Design review of a minibinder against toxin HicA

Target, toxin HicA: MTRRQKLIEKAMNNPAGIRFKELCLLAEHMGFQKRGGKGSHVVYERDGVEEILTFQDHKGMAKPYQVKQMLAVIEKYRLGERE

Starting binder, 94 residues: NNGEEVLTPEDLALFRKVVARVDRIVEEQPERIKAASNAELKLLAMDVVYEIAKEEGITGAAGQKMIDDVFSSEPMAAYVGRLQRIRRRLIAQQ

Here is the predicted structure of the unmutated complex.
């Protein structure tokens, strides 16, 4: 099982327990690139994915709904299924 | 409630000023919009939120929460989607 699959499973099991840096790493493992940030927010995008993902660093933790948004995009585009 | 931030009347007023300023940038600098990535369009809107907040003395923890709420709001997401559609039309017109 890859590091990204372990992180996906962690995020699926407990979205409220995901750190901001873990969410950023998950996006990067899925091929997203950080395009910039402002304040506590960072913006990610990926070729072939319509959605722009914005993550907020909330005292080191990710917001659960942003974790769920990342997971929904992984499922919608079937990211990470071909290794 | 789906977990997105709910905007107060003051948050909405800030957001509307952001839209007005970004719309002017779109009118005056269409080549900047054409050259931007989708993420850069979001970042442009975020920069304008901070510019207006500074001009209006929106500060402190409450001010930062207001800024963060606007960034993560459904109206902002919808507006950025509109900017992306405008960009596509500008690119297609060459």
């Amino acid at each position: 099982m890859t590091r990204r699959q372990k992180l996906i499973e962690k995020a699926m099991n407990n979205p409220a327990g995901i750190r901001f840096k873990e969410l950023c790493l998950l996006a990067e493992h899925m091929g997203f690139q950080k395009r910039g940030g402002k304040g506590s927010h960072v913006v990610y995008e990926r070729d072939g994915v319509e959605e722009i993902l914005t993550f907020q660093d909330h005292k080191g933790m990710a917001k659960p709904y942003q974790v769920k948004q990342m997971l929904a995009v992984i499922e919608k585009y079937r990211l990470g299924e071909r290794e | 409630n789906n977990g997105e931030e709910v905007l107060t009347p003051e948050d909405l007023a800030l957001f509307r000023k952001v839209v007005a300023r970004v719309d002017r940038i779109v009118e005056e600098q269409p080549e900047r919009i054409k050259a931007a990535s989708n993420a850069e369009l979001k970042l442009l809107a975020m920069d304008v939120v901070y510019e207006i907040a500074k001009e209006e003395g929106i500060t402190g923890a409450a001010g930062q929460k207001m800024i963060d709420d606007v960034f993560s709001s459904e109206p902002m997401a919808a507006y950025v989607g509109r900017l992306q559609r405008i960009r596509r039309r500008l690119i297609a017109q060459q």

The site on HicA is made largely of strands and their adjoining loops. The binder's third helix lies across the strands, with Ala39 next to target Arg35 and Glu45, Leu43 over target Gly36 and Gly37, and Met46, Asp47 and Tyr50 around target Lys38. From the binder's fourth helix, Asp68, Phe71 and Ser72 meet target His41, while Glu5 in the binder's N-terminal loop pairs with target Lys63.

All structures here are models, and every effect on binding is predicted from them rather than measured. Each mutant is an edit to the incumbent, the best binder so far, and is compared with it.

1. L43Q lowers predicted affinity. In the starting binder, Leu43 on the third helix rests against target Arg35, Gly36, Gly37 and Val43. Glycines leave the strand backbone exposed, and a leucine can cover that flat surface along with the neighbouring valine. The mutant has no reliable modelled position on the target, but a polar amide probably pays more than leucine to shed its water here.

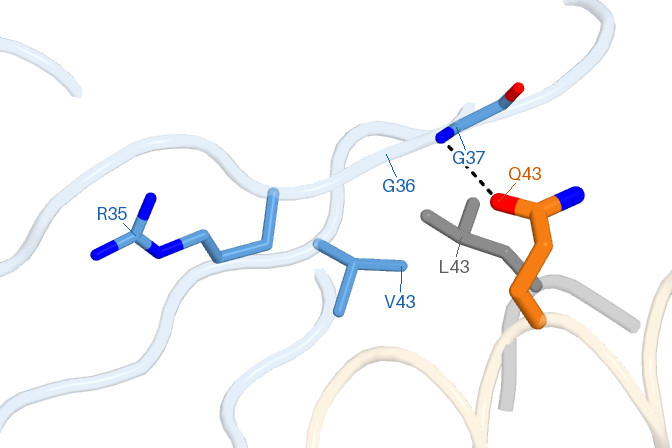
L43Q, with the old side chain in gray, the new one in orange, and target Arg35, Gly36, Gly37 and Val43 in blue. These views use one predicted model apiece and draw its polar contacts as dashes; only those that persist from model to model count as bonds in the text.

2. With D68N, predicted affinity falls. Asp68, on the binder's fourth helix, lies against target His41 and hydrogen bonds to target Gln56. Asparagine keeps the size but removes the charge and replaces an accepting oxygen with a donor group. This suggests that the carboxylate matters, although the mutant's placement is too uncertain to show which contact suffers.

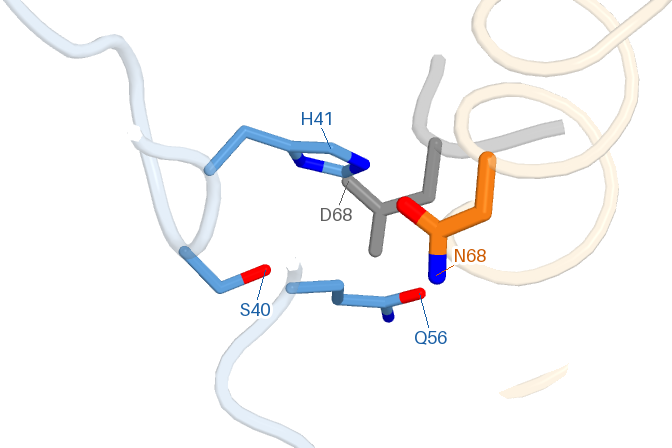
D68N beside target Ser40, His41 and Gln56.

3. A39Y brings predicted affinity down. Binder Ala39 sits near the start of the third helix, touching target Arg35 and Glu45 while its backbone hydrogen bonds to that glutamate. A backbone bond requires a close approach, which may leave little room for a tyrosine ring. No dependable model of the mutant complex is available to check this.

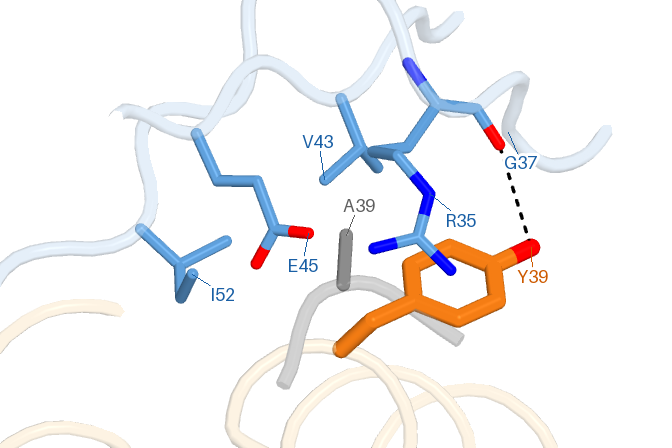
A39Y among target Arg35, Gly37, Val43, Glu45 and Ile52.

4. Predicted affinity falls with D68L. Leucine could in principle lean on target His41 as binder Asp68 does, but its side chain cannot hydrogen bond to target Gln56. Its actual contacts are unresolved. Since both a neutral amide and a hydrocarbon do worse, the position seems to prefer the acid to other groups of similar size.

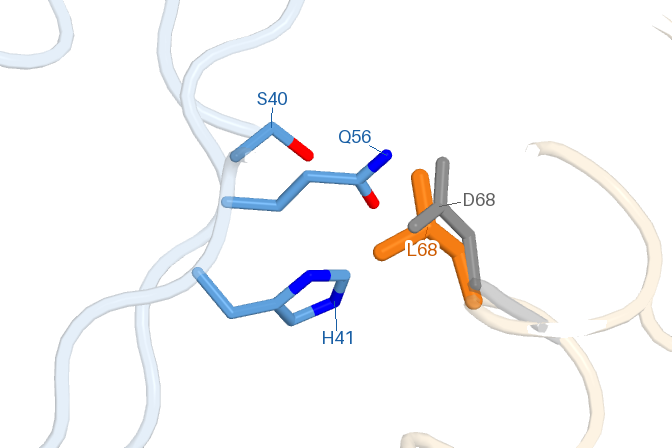
D68L laid onto the incumbent's pose, near target Ser40, His41 and Gln56.

5. E5H leaves predicted affinity about the same. Glu5, in the binder's N-terminal loop, forms a salt bridge with target Lys63 that a mostly neutral histidine is unlikely to reproduce. The mutant cannot be placed with confidence, but the result suggests this pairing contributes little, as is common for salt bridges open to water. The incumbent keeps Glu5.

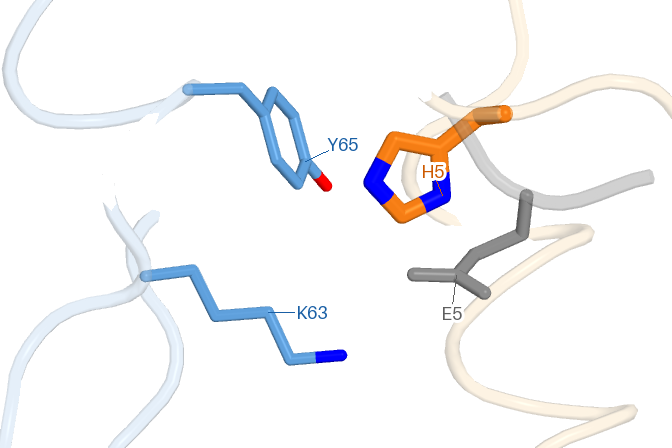
E5H with target Lys63 and Tyr65.

6. A39L reduces predicted affinity. The edit puts a branched hydrocarbon where the binder's methyl group meets target Arg35 and Glu45, and the modelling settles on no clear arrangement. Leucine and tyrosine differ in chemistry but are both much larger than alanine, so crowding is the simplest shared explanation.

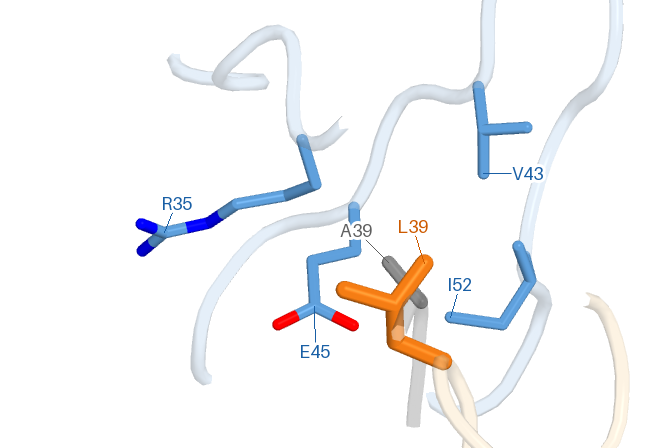
A39L near target Arg35, Val43, Glu45 and Ile52.

7. For G3L, predicted affinity drops. Binder Gly3, in the N-terminal loop, only grazes target Tyr65, and where the leucine would sit is uncertain. So faint a contact does not explain the loss, though the loop may rely on glycine's backbone freedom. The starting binder is still the incumbent.

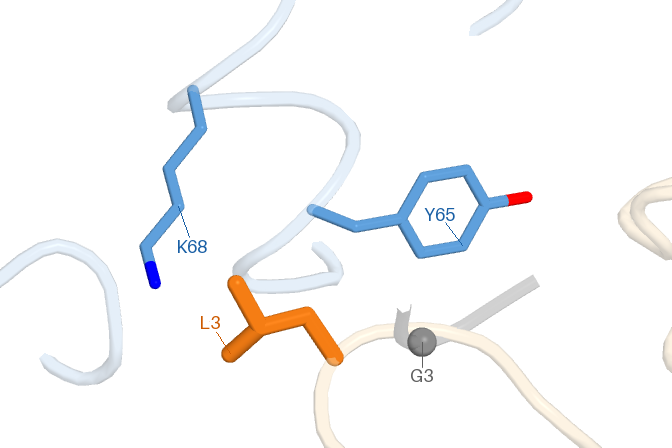
G3L alongside target Tyr65 and Lys68.

8. A39G raises predicted affinity. Binder Gly39 gives up alanine's packing against target Arg35 and Glu45 but keeps the backbone hydrogen bond to Glu45, and binder Lys42 gains contact with target Ile52. Glycine usually costs a helix some stability, so the gain suggests that removing the methyl lets this helix seat better. That reading also fits the losses with tyrosine and leucine. A39G is carried forward.

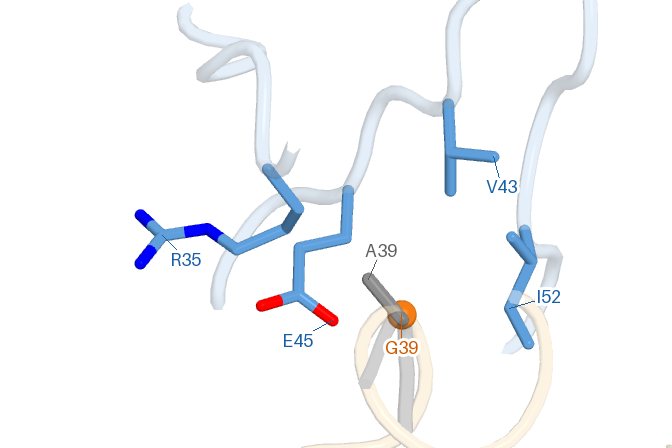
A39G with target Arg35, Val43, Glu45 and Ile52.

9. With N2M, predicted affinity is essentially unchanged. Asn2, near the tip of the binder's N-terminal loop, has no consistent contact with the target, and methionine merely brushes target Tyr65. It probably buries too little surface to matter. The edit is not kept.

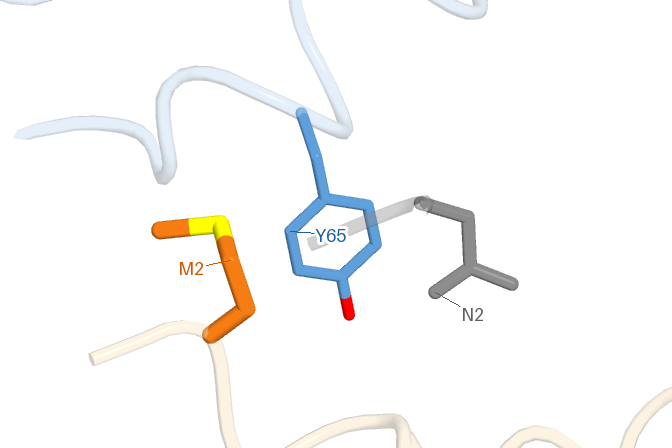
N2M near target Tyr65, with the incumbent laid onto the mutant's pose.

10. S72Y sends predicted affinity down sharply. Ser72, on the binder's fourth helix, hydrogen bonds to target His41. Tyrosine also has a hydroxyl, but holds it much farther from the backbone on a rigid ring. The likely cost is a lost bond together with crowding, though the mutant yields no trustworthy complex to confirm either.

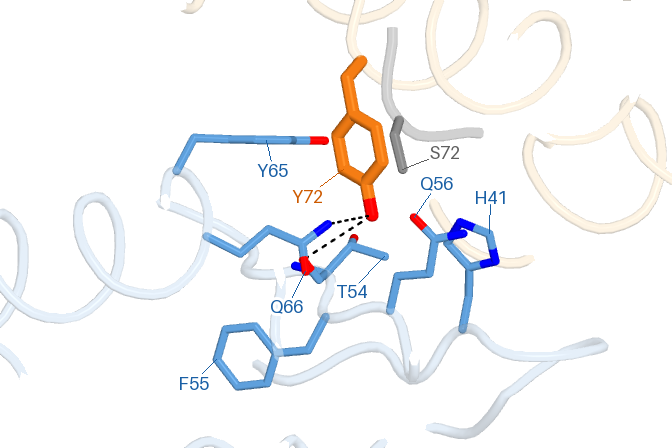
S72Y amid target His41, Thr54, Phe55, Gln56, Tyr65 and Gln66.

11. Predicted affinity declines with F71A. Binder Phe71 reaches from the fourth helix to target Lys38 and His41. The mutant's contacts cannot be assigned, but cutting the side chain back to a methyl presumably leaves a gap in the nonpolar packing, at the interface or between the binder's own helices.

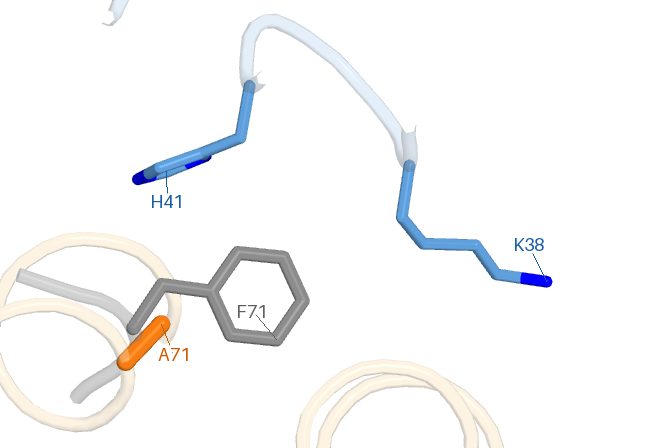
F71A facing target Lys38 and His41.

12. Q84F causes a large fall in predicted affinity. Gln84, on the binder's fifth helix, makes only glancing contact with target Glu50 and Ile52, which does not account for so big an effect. A bulky ring with no hydrogen bonding groups may be a poor neighbour for this acidic loop, but without a reliable mutant structure that remains a guess.

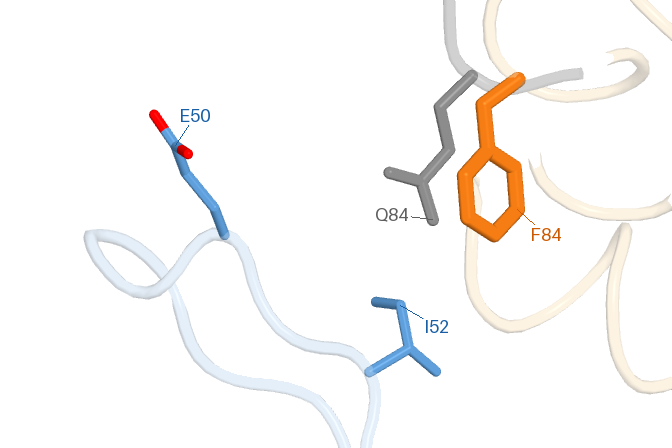
Q84F next to target Glu50 and Ile52.

13. With L43R, predicted affinity falls steeply. Binder Leu43 still covers target Arg35, Gly36, Gly37 and Val43 in the incumbent, whereas the mutant finds no convincing fit. Arginine would bring a charge onto that patch, close to the like charge of target Arg35. As with glutamine, the loss points to a need for nonpolar cover.

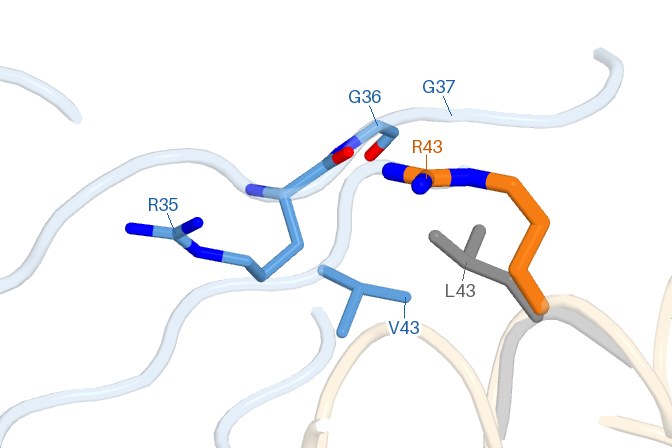
L43R laid onto the incumbent's pose, over target Arg35, Gly36, Gly37 and Val43.

14. M46T greatly lowers predicted affinity. Met46, one turn along the binder's third helix from Leu43, lies against target Lys38 and Val43. Threonine is probably too short to span the two, and its polar, beta-branched side chain is less suited to a helix. The mutant's binding geometry is undetermined, so these causes cannot be separated.

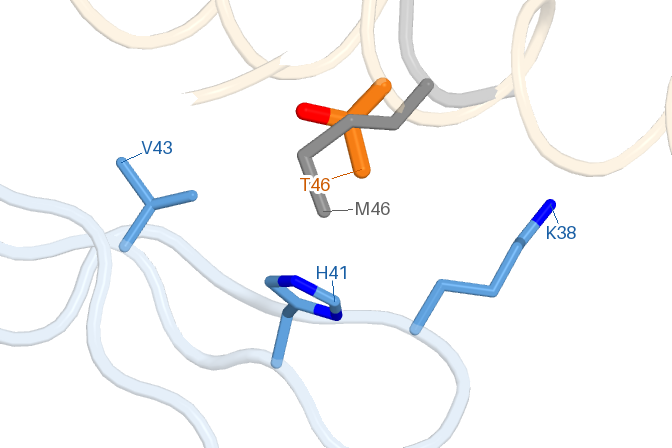
M46T with target Lys38, His41 and Val43.

15. Predicted affinity drops heavily with L43P. Proline lacks the reach that lets binder Leu43 cover target Arg35, Gly36, Gly37 and Val43, and it has no backbone NH to donate within the helix. No credible bound arrangement emerges. Beyond the lost packing, a distorted third helix could displace several neighbouring contacts.

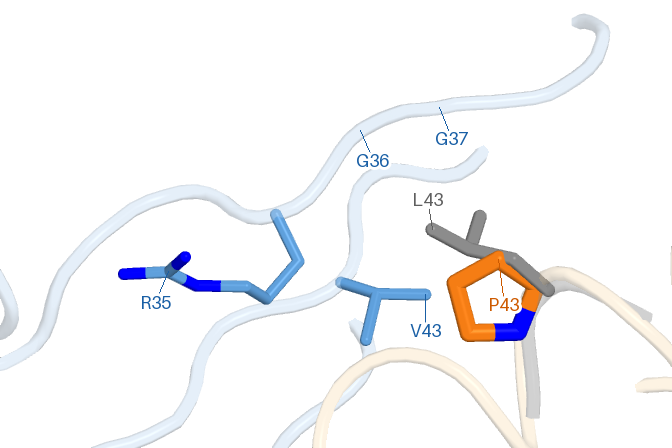
L43P laid onto the incumbent's pose, beside target Arg35, Gly36, Gly37 and Val43.

16. With E4M, predicted affinity rises. Glu4, in the binder's N-terminal loop, only skims target Tyr65 and Gln69, whereas methionine settles against Tyr65. A flexible, nonpolar side chain is a good partner for an aromatic ring, which may explain the gain. Other shifts could contribute: binder Glu40 forms a salt bridge with target Arg35 and binder Gln84 closes on target Ile52, while binder Leu43 loses touch with target Gly37. The incumbent becomes E4M/A39G.

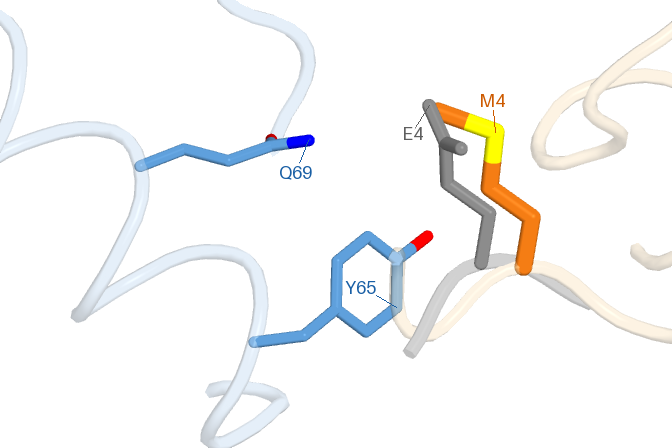
E4M beside target Tyr65 and Gln69.

17. E5G lowers predicted affinity. In this incumbent, binder Glu5 only just reaches target Lys63, and glycine makes no lasting contact. Elsewhere, binder Ser72 loses its hydrogen bond to target His41 and binder Gln84 leaves target Ile52. In exchange, binder Leu43 and Met46 pick up target Gly37 and His41, respectively, and binder Asp68 hydrogen bonds to target Gln56. Histidine is tolerated at position 5 in the starting binder, so a looser loop and a shifted fit seem likelier causes than the lost charge alone. Glu5 stays.

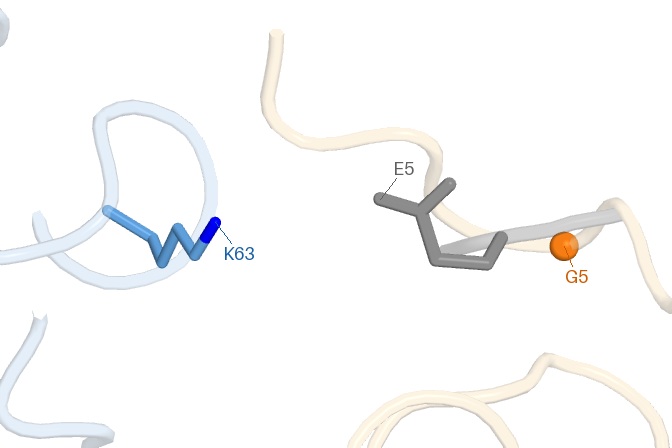
E5G near target Lys63.

18. F71I raises predicted affinity by a wide margin. Binder Phe71 touches target Lys38 and His41, while isoleucine keeps only His41. Binder Ser72 gains a backbone hydrogen bond with target Tyr65, and binder Gln84 bonds to the backbone of target Glu50, although binder Glu40 loses its salt bridge to target Arg35. Given the loss with alanine, the position appears to need nonpolar bulk, with a compact side chain letting nearby polar groups engage better than the ring does. F71I is kept.

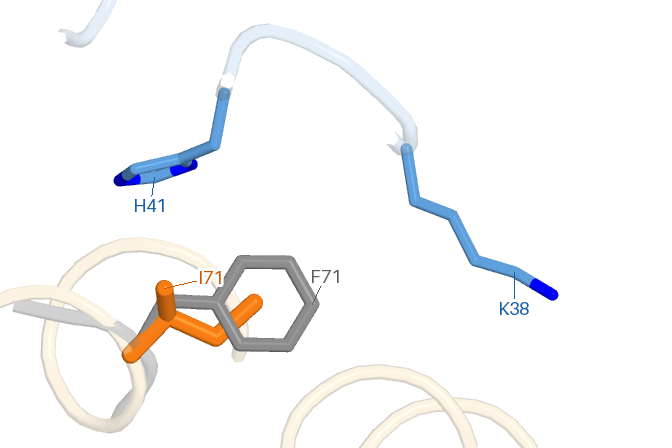
F71I facing target Lys38 and His41.

The best design of the series is E4M/A39G/F71I, with a confidently modelled interface and a predicted affinity far above that of the starting binder.

Final sequence: NNGMEVLTPEDLALFRKVVARVDRIVEEQPERIKAASNGELKLLAMDVVYEIAKEEGITGAAGQKMIDDVISSEPMAAYVGRLQRIRRRLIAQQ

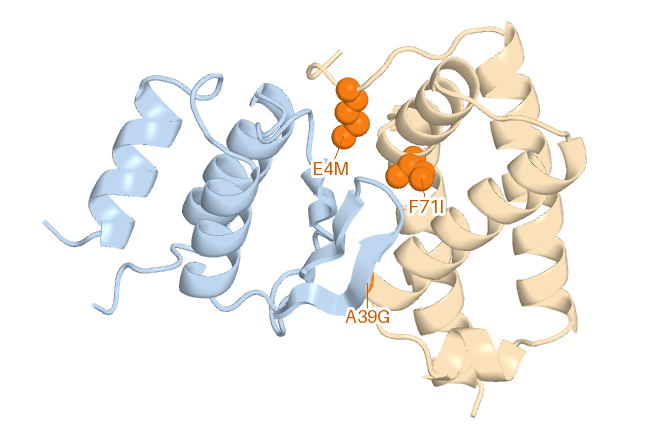
The whole final complex, with HicA in pale blue, the binder in pale orange and the edits E4M/A39G/F71I as orange spheres.

The predictions favor a binder whose third helix lies close against the HicA strands. Binder position 39 does best as glycine, with its backbone bonded to target Glu45, which binder Ser37 and Asn38 also engage. Leucine at 43 and methionine at 46 supply nonpolar cover from target Arg35 and Gly36 across to Val43 and Lys38. Binder Lys42 lies along target Val43, Ile52 and Thr54, and binder Asp47 and Tyr50 hold target Lys38 through a salt bridge and packing, though no mutant tests these three.

Around target His41, the favored binder residues are an aspartate at 68, a medium-sized hydrophobic side chain such as isoleucine at 71, and a small hydrogen bonding serine at 72. At the edges, methionine at binder position 4 suits target Tyr65, and glutamine at 84 suits target Ile52 and the backbone of target Glu50. The binder also tolerates methionine at 2 and histidine at 5, without predicted benefit.

The predictions weigh most heavily against arginine or proline at binder position 43, threonine at 46, and aromatic rings at 72 or 84. They also disfavor glutamine at 43, bulk at 39, loss of the acid at 68, alanine at 71, and, in the N-terminal loop, leucine at 3 or glycine at 5.